# Reading a nanobody interface, mutation by mutation

The surface covered by this nanobody consisted mostly of loops, with a little adjoining strand, and mixed histidines, prolines and hydrophobic side chains with exposed backbone. It belonged to a biphenyl 2,3-dioxygenase sequence from Chloroflexota, possibly a single domain of the protein. All structures and binding outcomes here were computed, not measured.

Target sequence: MSNERVASASDIPVGEVRVVECGGRSLAVSNVDGELYAIDNRCTHDDGPLGEGKLRNGRVICPRHGAAFDAKTGRVLSLPAVRNVQAFRVTVDGDDVFIDCEAAS

Starting nanobody: QVQLVESGGGLVQAGDSLRLSCAASGRSFSDYSLGWFRQAPGKERERVASIYVRDGSTDYADSVKGRFTISRDNAKRTLYLQMNTLKPEDTAVYYCAAWEYGGDSYWGQGTQVTVSS

Residues are numbered sequentially along each chain, without an antibody numbering scheme. Each round mutated the working design, meaning the best so far, and was compared with it.

## Round 1: Position 102

Glycine 102 in the binder's CDR3 was changed to serine. The glycine had been hydrogen-bonded, backbone to backbone, with target Gly66. The predicted binding outcome was a wash, and the working design stayed as it was. Serine kept that bond and rested against target Ile61 and Gly66, so a small side chain apparently fitted here without adding much.

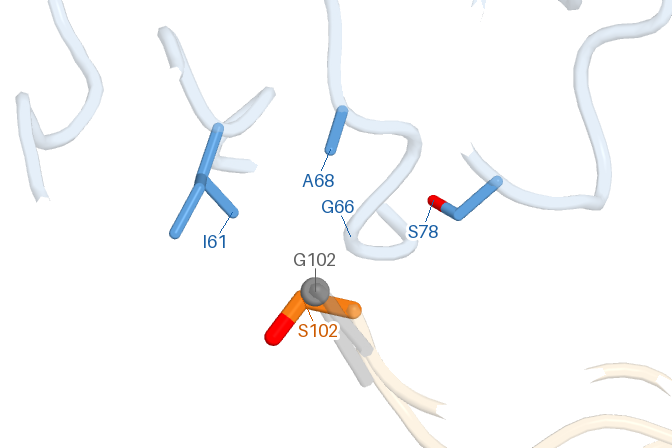
Glycine 102 to serine near target Ile61, Gly66 and Ala68, with the old side chain gray, the new one orange and target residues blue. The close-ups each come from a single predicted structure, whose polar contacts are dashed; the discussion ignores those that don't recur across predictions.

## Round 2: Position 105

Serine 105 in CDR3, which lay against target Leu79 and hydrogen-bonded to its backbone, became asparagine. This was predicted to make a far better binder, and it was carried forward.

Asn105 kept the Leu79 contacts and also bonded to the backbone of target Leu77. Further hydrogen bonds appeared from binder Trp99 to the target's Leu79 backbone, and from the backbones of binder Gly102 and Gly103 to target Arg59 and Ser78, respectively. Binder Trp107 lost touch with target Val82. The longer amide probably bridged the exposed backbone better than a hydroxyl could, helping to seat the whole loop.

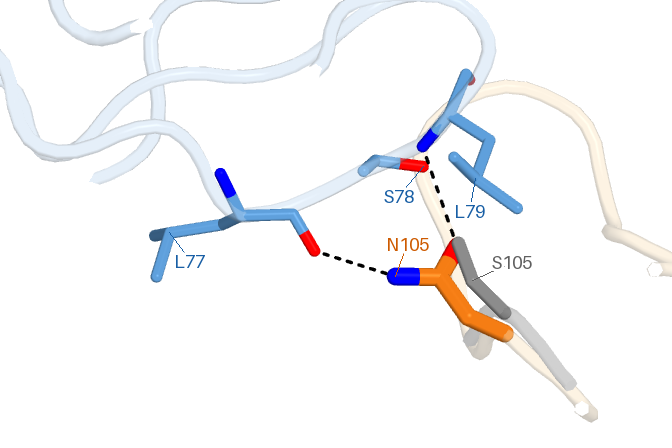
Serine 105 to asparagine beside target Leu77, Ser78 and Leu79.

## Round 3: Position 52

Tyrosine 52 in CDR2 was mutated to asparagine. The tyrosine had hydrogen-bonded to target His45 and pressed against His65 and Pro80. In the prediction, the mutation greatly destabilized the complex, and it was dropped. No reliable binding geometry emerged. A short amide probably could not replace the ring's flat contact with histidine and proline.

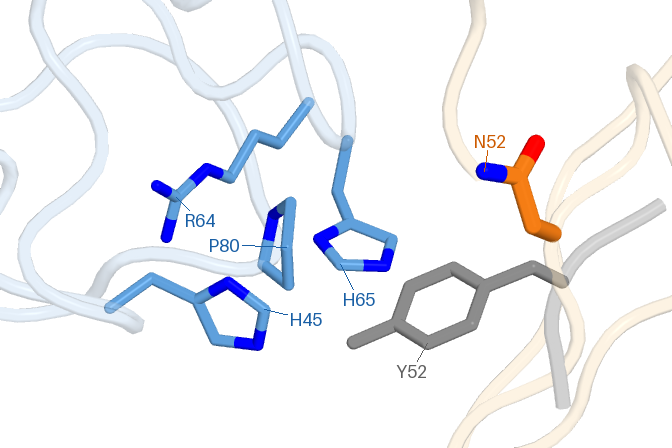
Tyrosine 52 to asparagine near target His45, His65 and Pro80.

## Round 4: Positions 99 and 105

In CDR3, tryptophan 99 became histidine and asparagine 105 became tryptophan. Trp99 had covered target Leu79 and Pro80 and bonded to the Leu79 backbone, while Asn105 had bonded to the backbone of Leu77 and Leu79. The predicted outcome was a heavy loss, and the pair was discarded. The variant could not be placed with confidence. Less hydrophobic cover at 99, or bulk replacing the amide at 105, could each have been responsible.

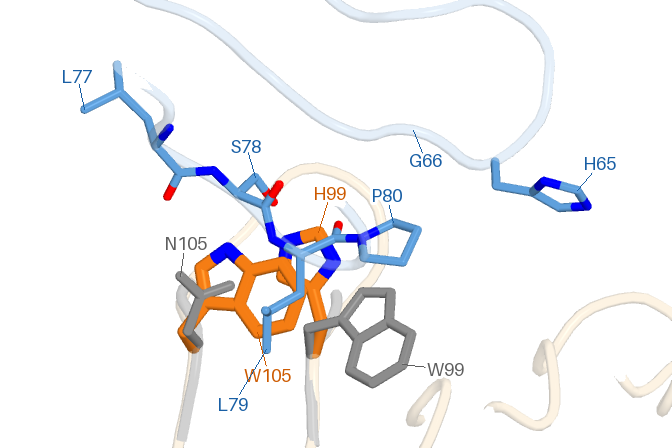
Tryptophan 99 to histidine and asparagine 105 to tryptophan, laid onto the earlier design's pose near target Leu77, Leu79 and Pro80.

## Round 5: Positions 101 and 103

In the same loop, tyrosine 101 became leucine and glycine 103 became lysine. Tyr101 had bonded to the backbone of target Cys62 and Pro63 and lain against His65 and Gly66; the backbone of Gly103 had bonded to target Ser78. The pair was predicted to leave a much poorer binder and was not kept. Its position on the target was uncertain. Leucine lacked a flat ring, and lysine brought positive charge near target Arg59, but these possible costs could not be separated.

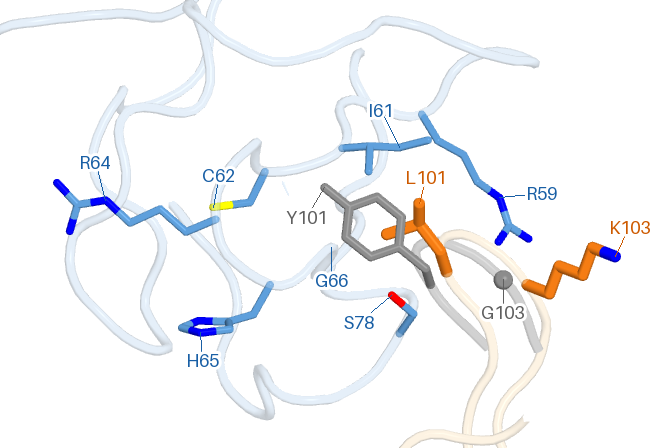
Tyrosine 101 to leucine and glycine 103 to lysine near target Arg59, His65, Gly66 and Ser78.

## Round 6: Position 101

Binder tyrosine 101, spanning target Cys62, Pro63, His65 and Gly66, was changed to aspartate. The mutation destabilized the modelled complex and was set aside. Asp101 touched only Gly66, which suggested that a short, charged side chain covered too little of this loop.

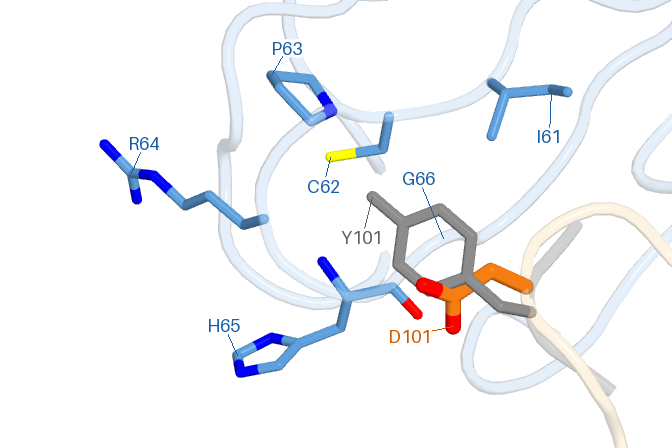
Tyrosine 101 to aspartate beside target Cys62, Pro63, His65 and Gly66.

## Round 7: Positions 50 and 101

Serine 50 in CDR2, which only grazed target Pro80, became arginine, and tyrosine 101, on the target's Cys62–Gly66 loop, became histidine. The computed outcome was a large loss, so neither was retained. With no trustworthy arrangement to inspect, crowding by the arginine and poorer coverage by the smaller ring both remained plausible.

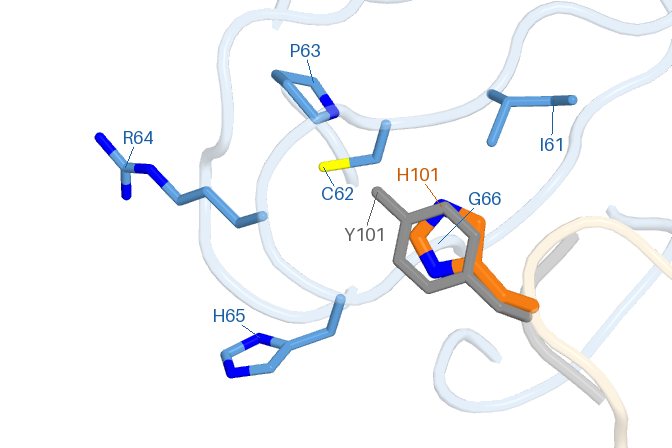
Tyrosine 101 to histidine near target Pro63, His65 and Gly66.

## Round 8: Positions 52 and 103

Binder tyrosine 52, in contact with target His45, His65 and Pro80, became tryptophan. Glycine 103, whose backbone bonded to target Ser78, became glutamine. The variant was predicted to bind far more poorly and was dropped. It had no dependable docked structure. Both mutations added bulk, and either might have overfilled a close fit.

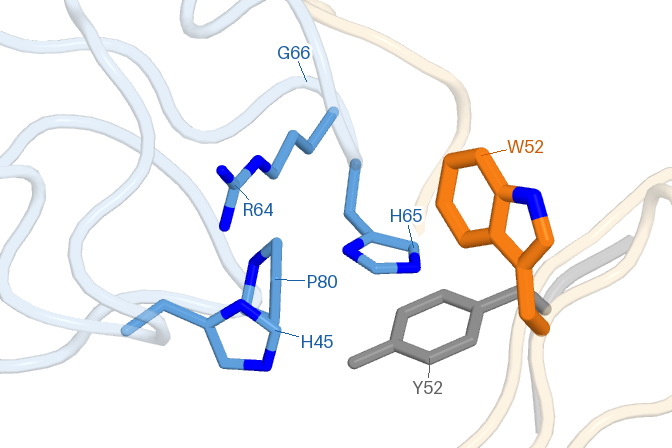
Tyrosine 52 to tryptophan near target His45, His65 and Pro80.

## Round 9: Position 102

Binder glycine 102, whose backbone now bonded to target Arg59 as well as Gly66, was mutated to aspartate. This sharply destabilized the predicted complex and was rejected. No clear binding mode remained, despite the prospect of pairing with Arg59. Since serine had been tolerated in the starting design, aspartate's charge or greater size was a likelier problem than a strict need for glycine.

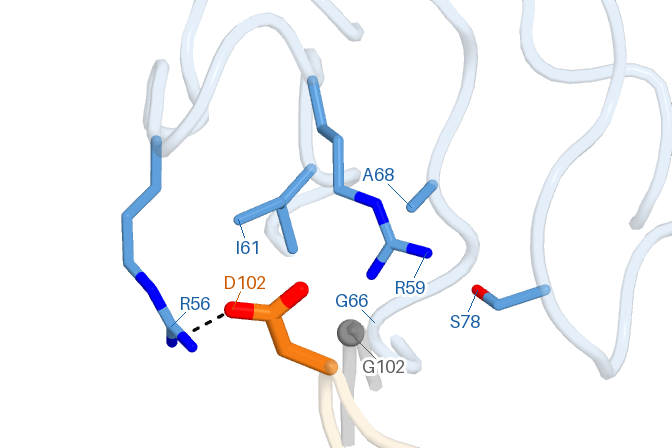
Glycine 102 to aspartate near target Arg59, Ile61 and Gly66.

## Round 10: Positions 101 and 102

Binder tyrosine 101 became glycine, and glycine 102 became serine. The former had lain along target Cys62–Gly66, and the latter had bonded to Arg59 and Gly66. The predicted result was a severe loss, and the working design stood. The variant's placement was unresolved. Removing the ring was the likelier cause, although serine's earlier tolerance dated from before Asn105 was introduced.

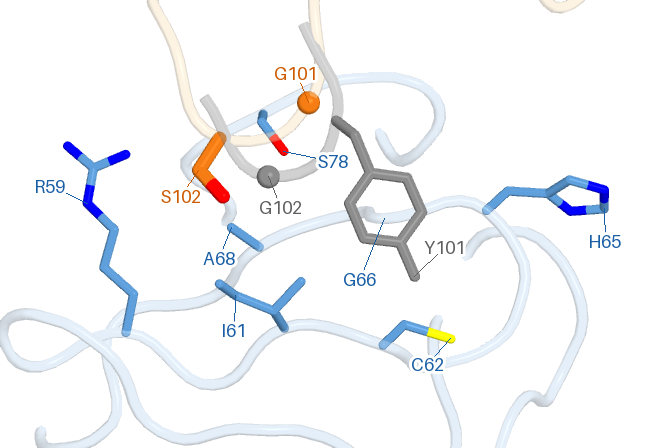
Tyrosine 101 to glycine and glycine 102 to serine near target Arg59, Cys62, His65 and Gly66.

## Round 11: Position 101

Binder tyrosine 101, with its bonds to the backbone of target Cys62 and Pro63 and its contact with His65 and Gly66, was changed to tryptophan. This was predicted to make a better binder, and it became the working design. Trp101 gave up the hydrogen bonds but spread across target Pro63, Arg64, His65 and Gly66. Broad aromatic coverage apparently mattered more here than the hydroxyl did, consistent with aspartate's poor showing.

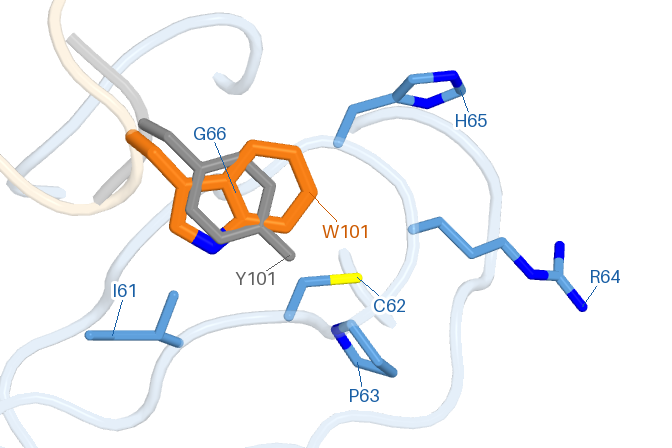
Tyrosine 101 to tryptophan against target Pro63, Arg64, His65 and Gly66.

## Round 12: Positions 99 and 102

Binder tryptophan 99, which covered target Leu79 and Pro80, became serine, while glycine 102, bonded to target Arg59 and Gly66, became tryptophan. The modelled complex was strongly destabilized, and both mutations were discarded. No credible docking was found. The pair probably uncovered a hydrophobic patch, crowded a close backbone contact, or did both.

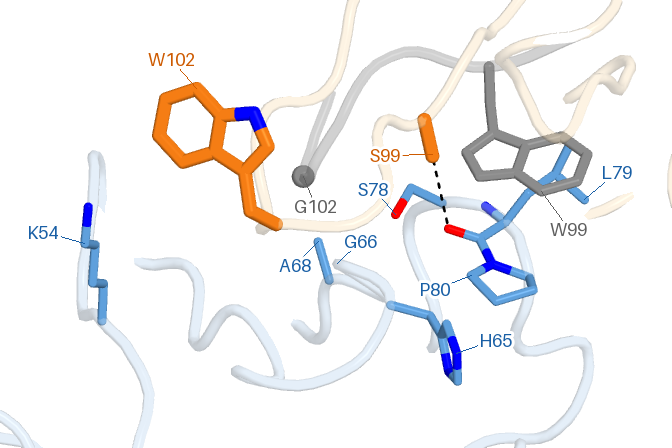
Tryptophan 99 to serine and glycine 102 to tryptophan near target Gly66, Ala68, Leu79 and Pro80.

## Round 13: Positions 52 and 101

Binder tyrosine 52, which contacted target His45, His65 and Pro80, became aspartate, and tryptophan 101, lying along target Pro63–Gly66, reverted to tyrosine. The predicted outcome was a large loss, and the variant was set aside.

Asp52 touched only His65. Tyr101 recovered its bonds to the target's Cys62 and Pro63 backbone and touched Ile61, His65 and Gly66. Binder Arg54 gained a bond to the backbone of target Arg64, while binder Gly103 lost one to target Arg59. The reversion undid a moderate gain, so the size of this loss suggested an added cost from removing the ring at 52.

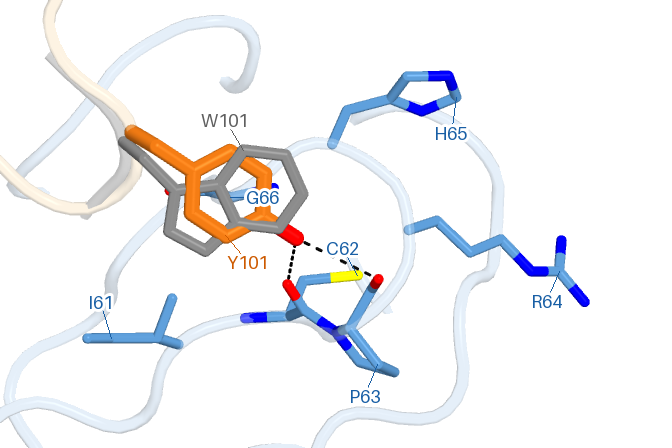
Tryptophan 101 to tyrosine near target Ile61, Cys62, Pro63, His65 and Gly66.

## Round 14: Positions 52 and 59

In CDR2, tyrosine 52 became glutamate and aspartate 59 became tyrosine. Both had hydrogen-bonded to target His45, and Tyr52 had also leaned on His65 and Pro80. The pair was predicted to yield a much weaker binder and was not adopted. Its geometry was too uncertain to interpret. Losing the ring at 52 fitted earlier results, but replacing the acid at 59 could also have hurt.

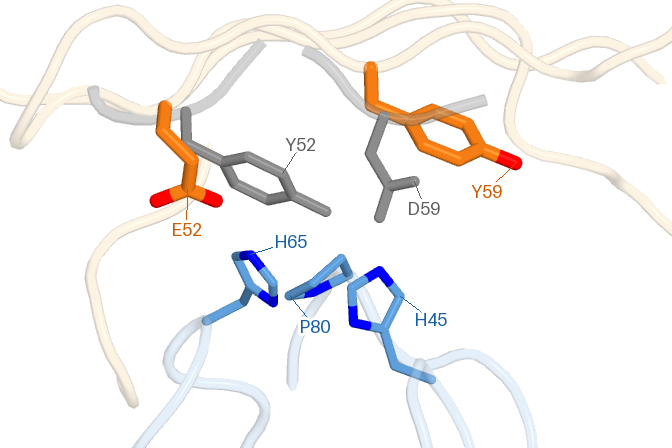
Tyrosine 52 to glutamate and aspartate 59 to tyrosine near target His45, His65 and Pro80.

## Round 15: Positions 52 and 59

The same binder partners of target His45 were mutated again, tyrosine 52 to phenylalanine and aspartate 59 to glutamate. The pair stabilized the predicted complex and was carried forward. Phe52 lacked the hydrogen bond but still lay against target His65 and Pro80, and Glu59 kept the bond to His45. The hydroxyl thus seemed dispensable, and the longer acid may have reached His45 more comfortably, though neither mutation could be credited alone.

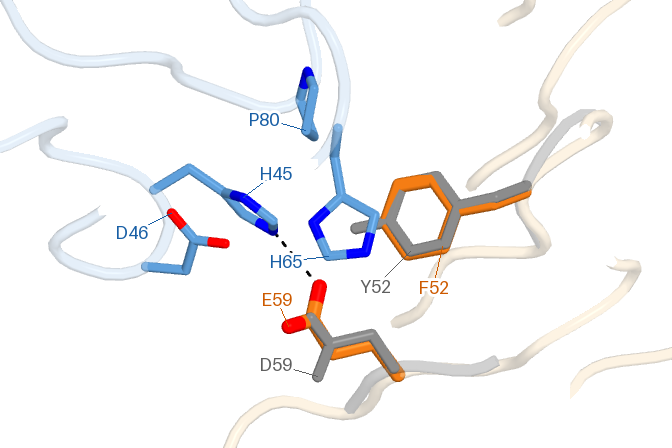
Tyrosine 52 to phenylalanine and aspartate 59 to glutamate near target His45, His65 and Pro80.

## Round 16: Positions 52 and 102

Binder phenylalanine 52, resting on target His65 and Pro80, became tryptophan, and glycine 102, bonded to target Arg59 and Gly66, became proline. The computed outcome was a steep loss, and the pair was dropped. The complex could not be modelled reliably. Proline restricts the backbone and lacks an amide hydrogen, while tryptophan may have been too large; either could have explained the result.

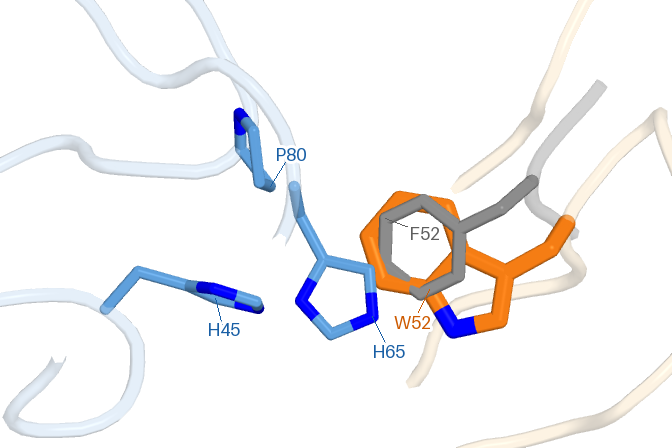
Phenylalanine 52 to tryptophan near target His45, His65 and Pro80.

## Round 17: Position 28

Serine 28 in CDR1, which had no persistent contact with the target, became threonine. Predicted binding was essentially unchanged, and the working design stayed. Thr28 likewise made no lasting contact, which probably explained the indifference, although binder Glu59 now also rested against target His45.

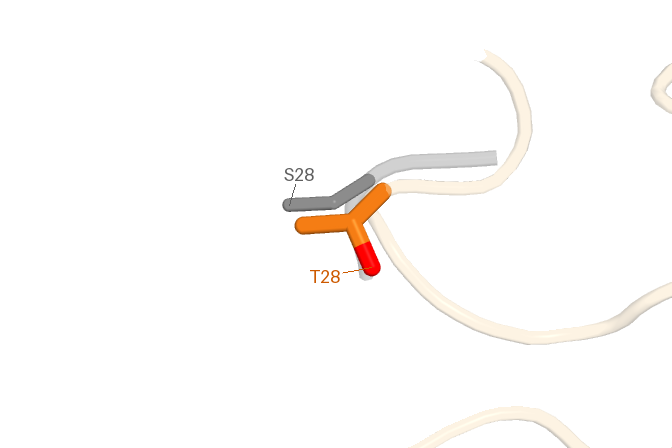
Serine 28 to threonine, with no target residue close enough to be drawn.

## Round 18: Positions 101 and 105

Binder tryptophan 101, covering target Pro63–Gly66, became aspartate. Asparagine 105, which bonded to the backbone of target Leu77 and Leu79 and touched Ser78 and Leu79, became glycine. Together they greatly destabilized the modelled complex and were rejected. No convincing bound structure resulted. Each removed a side chain that had earlier brought a predicted gain, so both probably contributed.

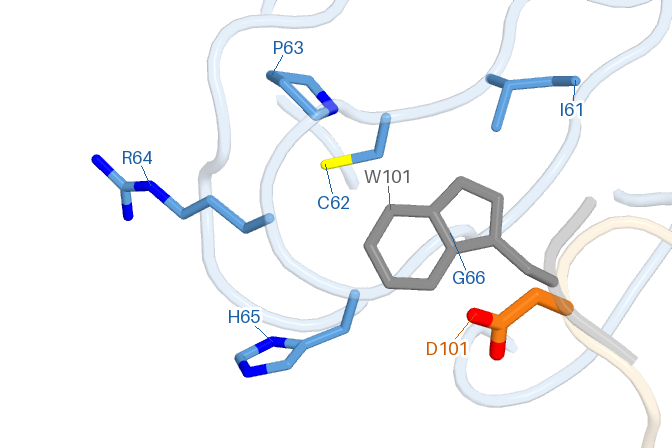
Tryptophan 101 to aspartate near target Pro63, Arg64, His65 and Gly66.

## Round 19: Positions 28 and 50

Binder serine 28 became threonine and serine 50 became proline. Neither serine had been in regular contact with the target. The predicted outcome was a gain, and both mutations were kept.

Neither new residue made lasting contact either, but binder framework residue Arg47 now bonded to the backbone of target His45 and Pro80 and lay against Pro80. Because Thr28 alone had made little difference, Pro50 was the likelier cause, perhaps by reshaping the backbone near Arg47. Direct contacts did not explain its effect.

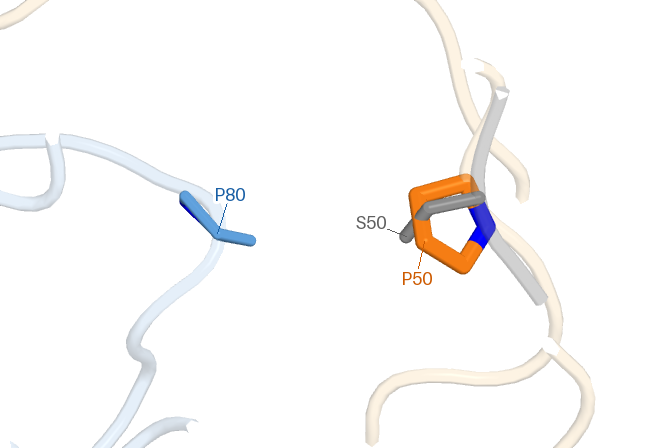
Serine 50 to proline near target Pro80.

## The final design

The design from round 19 was the best overall, with far better predicted binding than the start and a confidently modelled interface. It carried Thr28, Pro50, Phe52, Glu59, Trp101 and Asn105.

Final nanobody: QVQLVESGGGLVQAGDSLRLSCAASGRTFSDYSLGWFRQAPGKERERVAPIFVRDGSTEYADSVKGRFTISRDNAKRTLYLQMNTLKPEDTAVYYCAAWEWGGDNYWGQGTQVTVSS

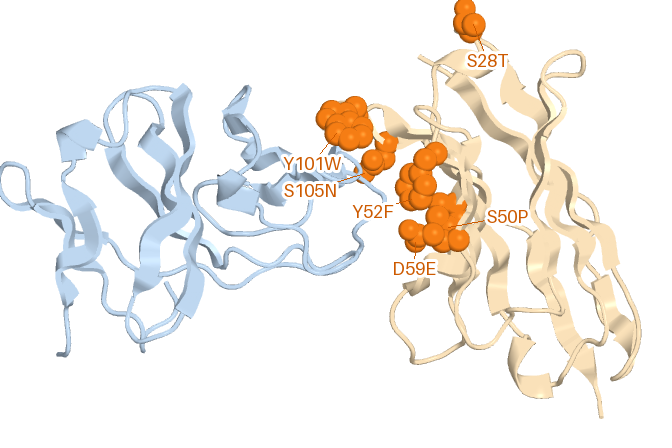
The whole final complex, with the target pale blue, the binder pale orange and side chains that differ from the start as orange spheres.

## What this target wanted from a binder

The predictions favored aromatic cover over the target's loops. Binder Trp101 suited target Pro63–Gly66, while a phenylalanine-sized ring at binder position 52 suited target His45, His65 and Pro80. Binder Trp99 covered target Leu79 and Pro80, although it was only ever replaced alongside another mutation.

They also favored polar groups that could reach the target's backbone, above all binder Asn105 at target Leu77 and Leu79. Glycines at binder positions 102 and 103 let CDR3 bond through its own backbone to target Arg59, Gly66 and Ser78. An acid at binder position 59 served target His45, and proline at 50 appeared to help indirectly.

The binder's framework completed the modelled interface. Phe37 and Trp107 met target Leu79, Arg47 engaged target His45 and Pro80, and both a Glu44 salt bridge and the Arg45 backbone held target Arg83. None of these binder residues was mutated, so their individual importance was untested.

The predictions argued against short polar or acidic replacements for the rings at 52 and 101, and against aspartate at 102. On the weaker evidence of paired mutations, they also disfavored shrinking Trp99, replacing Asn105, putting tryptophan at 52, and adding bulk at 102 or 103.